# Shaping a minibinder against CymR

The target is the HTH-type transcriptional regulator CymR: MIQKKTVKALDIAVFITSRAVVKPVTTEEIAHGLNLSSSYTESILKELREAGLIRAHRGPGGGYQMRGNPEDISLWDVVQHFEEMHSFDALYPEGDHPMKALESDIQSNMQSLLQAQTLSDVAVPFMPRDARVSSMLGQFRLKPLPPPVMPRAPNSVFQLSMMM

The starting design is a 72-residue minibinder: SASFFATREYLYSLYSQAIFNLFPGDPDSPEFRELRDKLLDVMENDDPDDPETKKEIYEILEEFVEARRRAA

The site is largely helical and hydrophobic. The binder's opening loop sets F4 and F5 against target V14 and F126. Its helix 1 runs from target V7 and L10 to I106, M110 and L113, the loop after helix 2 meets the target's N-terminus, and helix 3 lies along target F88, M99 and L102.

All structures and binding changes here are computed for each variant, not measured. Each trial starts from the best design so far, and only predicted improvements are carried forward.

## Around the rim

Trial 1 makes K54R in helix 3, where the lysine grazes target Q3. The modeled complex suggests that binding is about unchanged. The arginine finds no steady partner, which may explain why this charge-preserving swap matters little.

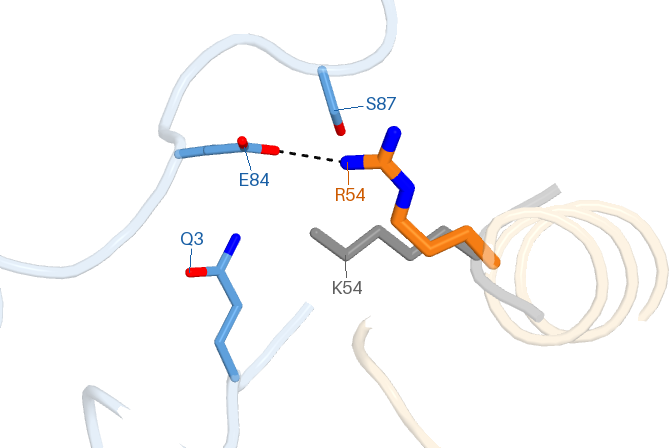
K54R near target Q3, E84 and S87, with the old side chain gray, the new one orange and target residues blue. Only one of the repeated predictions is pictured each time, with dashes for its possible hydrogen bonds; a bond that most other predictions lack is treated as absent in the text.

Trial 2 makes E9R in helix 1, replacing a glutamate with no steady target contact. This variant is predicted to bind more tightly and becomes the best design so far. The arginine has no steady contact either, but the binder shifts, bringing its F23 onto target L102 and its Y58 onto target Y92 while losing hydrogen bonds to the target's N-terminal backbone. The charge reversal presumably acts indirectly.

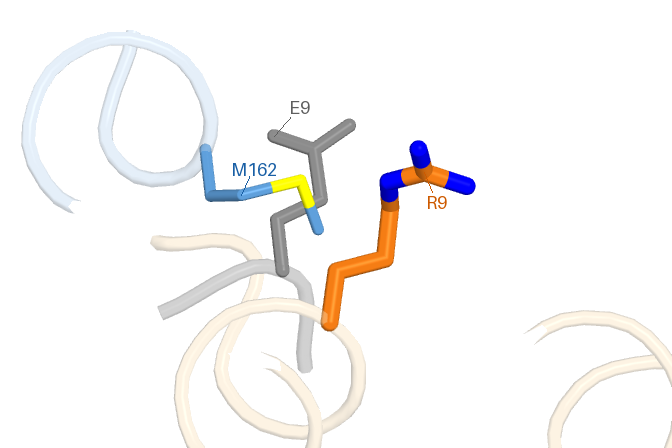
E9R, shown with target M162.

Trial 3 makes A2L in the opening loop, where the alanine has no lasting contact with the target. The predicted verdict is a loss. The leucine only brushes target F126, and the contacts do not explain the decline.

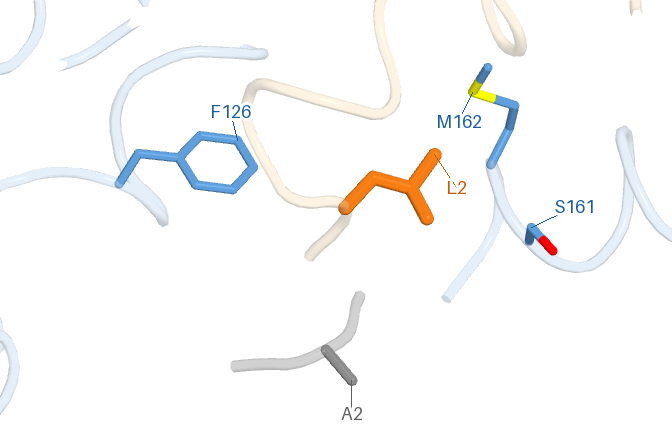
A2L near target F126, S161 and M162, with the old binder laid onto the new pose.

## Helix 1 and the loop after helix 2

Trial 4 makes S13L, replacing a serine that rests against target F158. Computationally, it binds less favorably than the best design so far. The binder moves and the leucine holds no steady contact, suggesting that a larger side chain is hard to seat here.

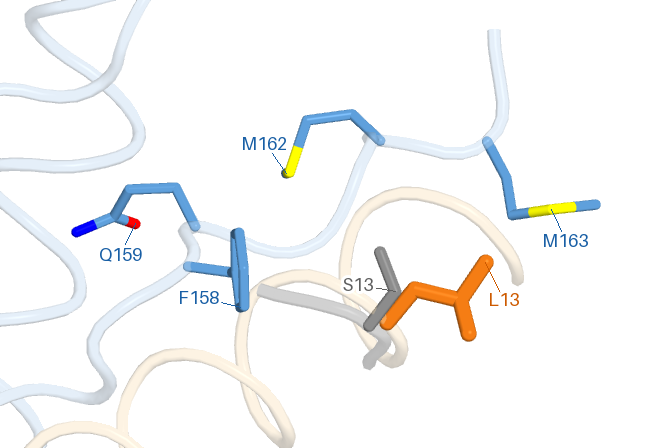
S13L with target F158, Q159, M162 and M163.

Trial 5 combines R9M and N21H. The arginine has no steady partner, while the asparagine lightly touches target N109, L113 and M150. With both changes, the binder is expected to bind more loosely. The methionine stays unengaged and the histidine grazes only target N109. The packing gained in trial 2 disappears, which fits an indirect role for binder R9, although either change could be responsible.

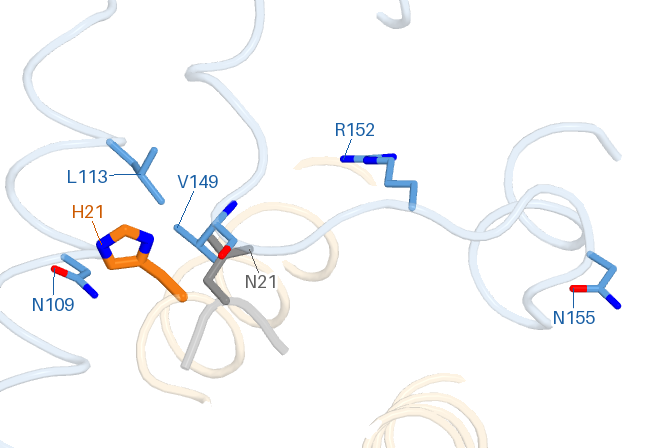
N21H with target N109, L113 and V149.

Trial 6 pairs L14I with D47P. The leucine sits against target M110, L113 and L114, and the loop aspartate forms a salt bridge with target K4. The pair is predicted to be detrimental to binding. Isoleucine keeps the same neighbors, but proline loses the salt bridge, and binder D49 loses its hydrogen bond to the backbone of target K4. Either the disturbed loop or isoleucine's different branching could carry the cost.

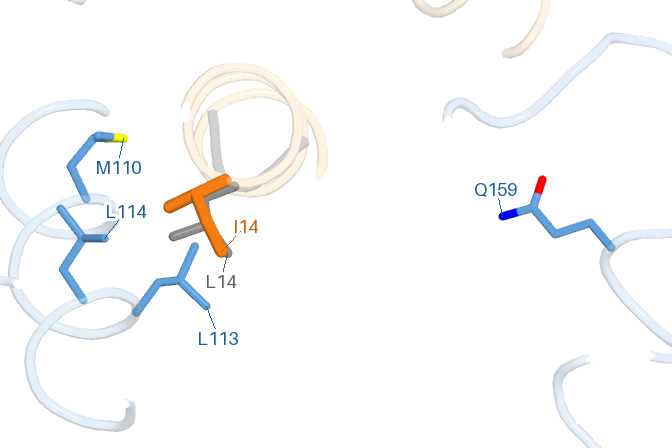
L14I against target M110, L113 and L114.

## Helix 3 and the loop leading into it

Trial 7 combines D47W, at that same salt bridge, with L61Y, where the leucine contacts target M99 and I106. The modeled complex suggests much looser binding. The tryptophan lies against target M1, the tyrosine meets target F88 and M99, and binder P48 and D49 also lose contacts with target K4. Losing the charge pair and placing a hydroxyl among hydrophobic groups are both plausible penalties, which this trial cannot separate.

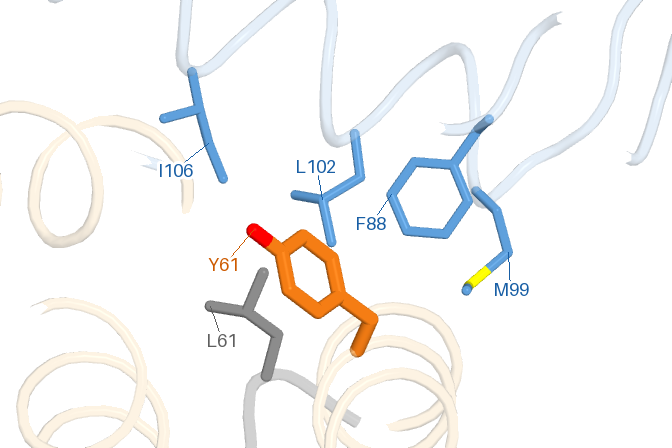
L61Y among target F88, M99, L102 and I106.

Trial 8 makes P48L and K55R, where the proline touches target K4 and the lysine touches target L91. The prediction is tighter binding, so both join E9R in the best design so far. The leucine reaches target I2, the arginine stays on target L91, and binder D49 now contacts target Q3 and trades its backbone hydrogen bond for a salt bridge to target K4. Removing proline may let the loop fit the N-terminus better, but neither change is tested alone.

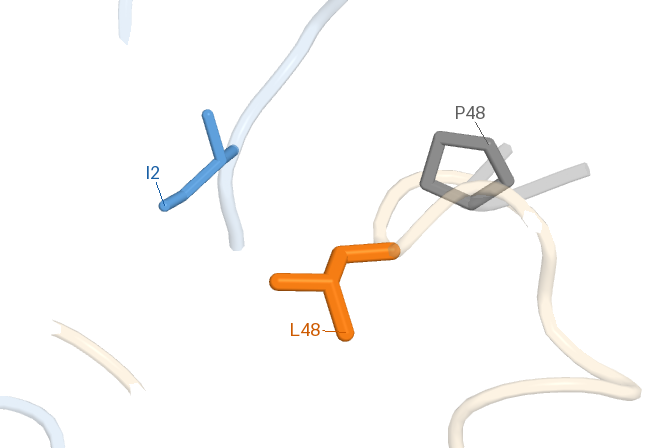
P48L beside target I2, with the old binder laid onto the new pose.

Trial 9 makes L61F, at a leucine that now rests on target L102. The predicted verdict is neutral, so leucine stays. The ring reaches target F88, M99, L102 and I106, but binder D49 loses its salt bridge and binder Y58 its hydrogen bond to target E103. These effects may cancel. An aromatic ring alone seems insufficient to explain trial 7.

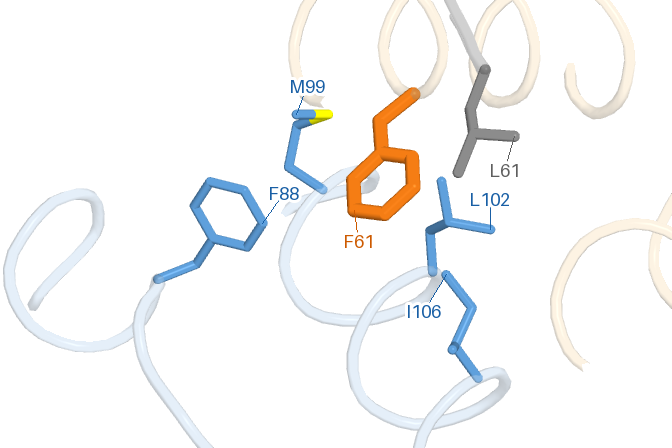
L61F among target F88, M99, L102 and I106.

## Along the target surface from M99 to Q117

Trial 10 makes L22M in helix 1, where the leucine lies against target D105 and I106. Computationally, this variant binds far less favorably than the best design so far. Methionine keeps both neighbors and adds target L102, but the binder shifts, losing a contact with target Q3 and the hydrogen bond to target E103. The longer, more flexible chain may seat the helix less well.

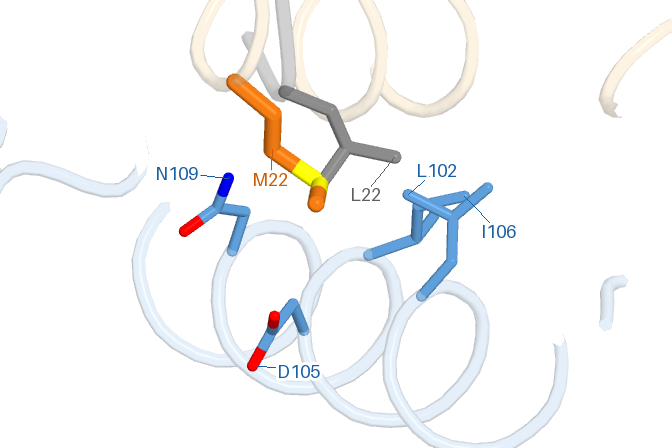
L22M near target L102, D105 and I106, with the old binder laid onto the new pose.

Trial 11 changes the same leucine with L22V and adds Y10H, replacing a tyrosine that touches target L75. With both in place, the binder is expected to bind about as before, and neither is kept. The histidine hydrogen-bonds to target Q117, and valine touches the same residues as methionine did. Compact shape may therefore matter at position 22, unless the histidine is masking a cost.

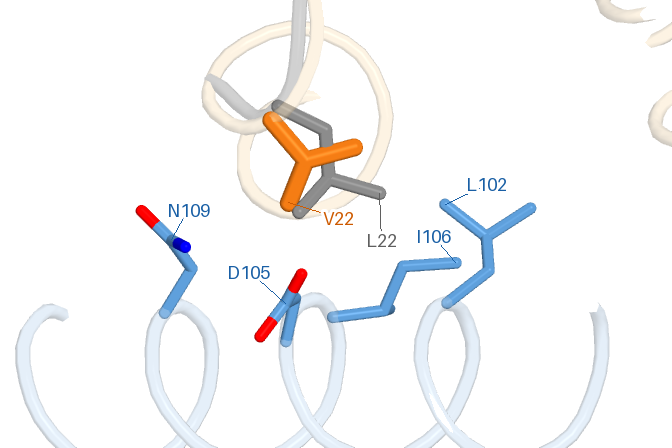
L22V near target L102, D105, I106 and N109.

Trial 12 combines L40M in helix 2 with E62Y in helix 3, whose original residues touch target V157 and M99, respectively. Together they are predicted to weaken binding. The methionine has no steady contact, while the tyrosine spreads over target H97, P98 and M99. The binder's loop lets go of target I2 and Q3, perhaps because the ring displaces the binder, though L40M may contribute.

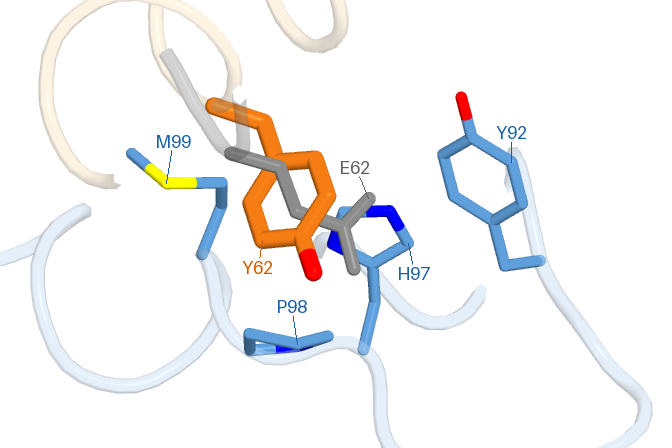
E62Y with target Y92, H97, P98 and M99.

Trial 13 makes L14W, at the leucine nestled against target M110, L113 and L114. The modeled complex suggests that this greatly loosens binding. Tryptophan retains those partners and extends to target Q117 and M150, while the contact with target Q3 and the hydrogen bond to target E103 disappear. This patch probably suits leucine's size and shape, so reaching further brings no benefit.

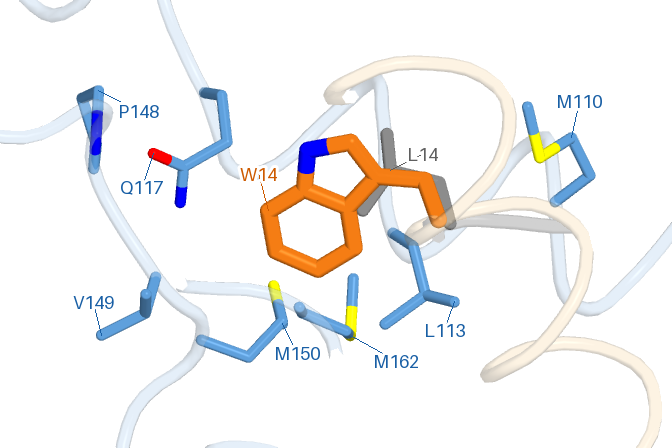
L14W among target M110, L113, Q117 and M150.

Trial 14 makes I19V in helix 1, where the isoleucine presses on target I106. The predicted verdict is a large loss. Valine still touches that residue, but the binder shifts and gives up some of its contacts with target M1, I2 and Q3. Valine is just one carbon smaller, suggesting that a snug fit here helps position the whole binder.

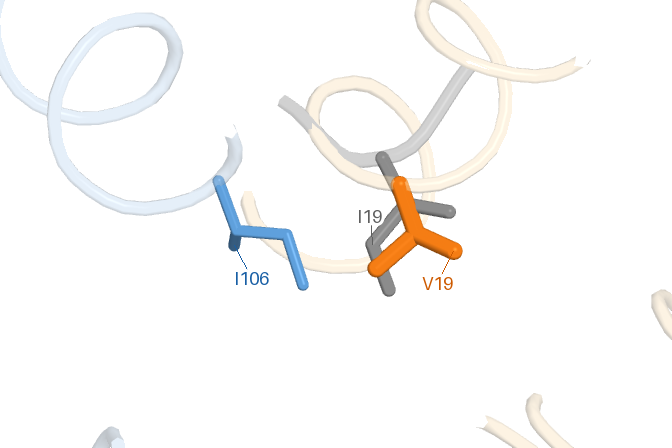
I19V beside target I106.

## The flanks of the interface

Trial 15 pairs S13Y with Q17I. The serine now only skims target M150, and the glutamine lies on target L113. The computed binding is far less favorable than that of the best design so far. The tyrosine meets target F158 and M163, and the isoleucine stays on target L113. As in trial 4, bulk at position 13 may be unwelcome, but losing the polar glutamine could also matter.

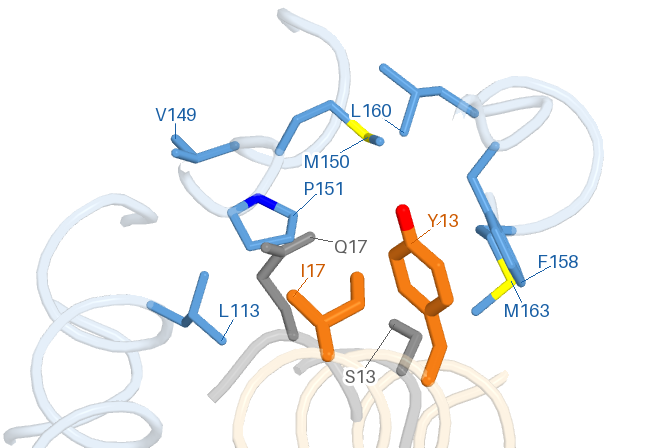
Q17I and S13Y with target L113, M150, F158 and M163.

Trial 16 makes S3K in the opening loop, where the serine grazes target F126. With this change, the binder is expected to hold more loosely. Lysine makes the same faint contact, so local packing offers no explanation. The binder does shift, and its L48 and D49 leave target I2 and Q3, hinting at an indirect cost.

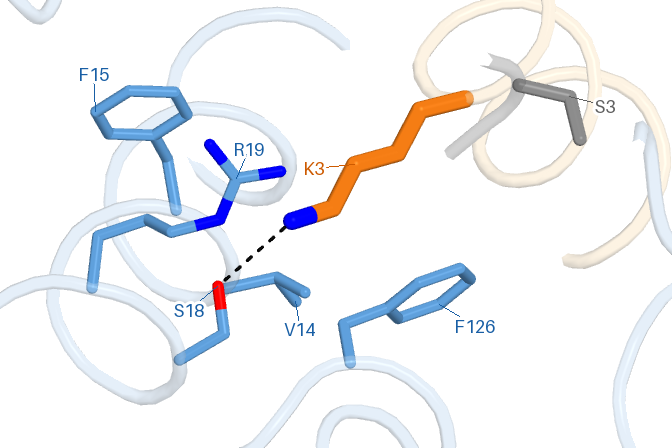
S3K near target F15, R19 and F126, with the old binder laid onto the new pose.

Trial 17 makes E62W, replacing the glutamate that rests on target M99. It is predicted to be strongly detrimental to binding. Like the tyrosine in trial 12, tryptophan covers target H97, P98 and M99, while the binder loses contacts with target I2 and Q3 and a salt bridge to target K4. This change stands alone, strengthening the inference that a large ring, or the loss of negative charge, is unfavorable at position 62.

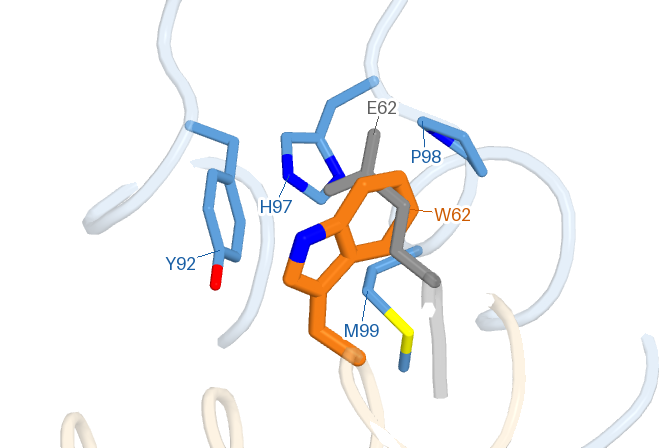
E62W with target Y92, H97, P98 and M99.

## The whole interface

The best design overall carries E9R, P48L and K55R and is predicted, with a confidently modeled interface, to bind better than the start: SASFFATRRYLYSLYSQAIFNLFPGDPDSPEFRELRDKLLDVMENDDLDDPETKREIYEILEEFVEARRRAA

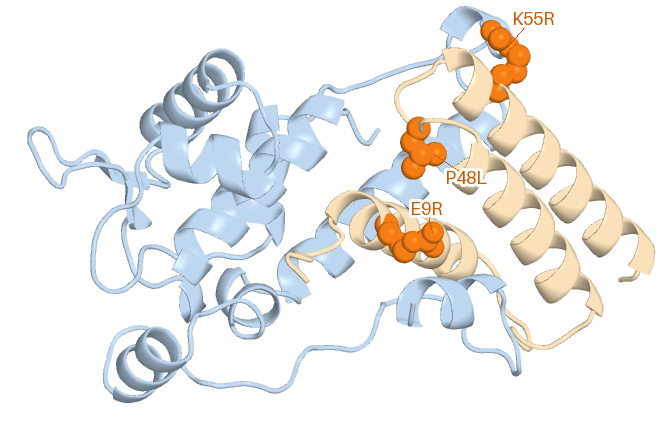
The final complex, with the target pale blue, the binder pale orange and the side chains that differ from the start as orange spheres.

The predictions favor a closely fitted hydrophobic face on helix 1: leucine at binder position 14 against target M110, L113 and L114, isoleucine at 19 against target I106, and a compact branched residue at 22. Binder F4, F5, T7, L11, Y15 and Y58 also carry the modeled interface, although no trial changes them.

At the target's N-terminus, the favored loop places acidic D47 and D49 beside target K4 and hydrophobic L48 on target I2. That leucine is favored together with binder R55, and arginine is preferred at binder position 9 despite making no steady contact. Binder position 61 accepts leucine or phenylalanine.

The predictions argue against tryptophan at binder position 14, large rings at 62, bulk at 13, valine at 19, methionine at 22, and leucine at 2 or lysine at 3. Replacing binder D47 also looks risky, though it is only tried alongside other changes. On this target, they favor side chains that fit over side chains that simply touch more residues.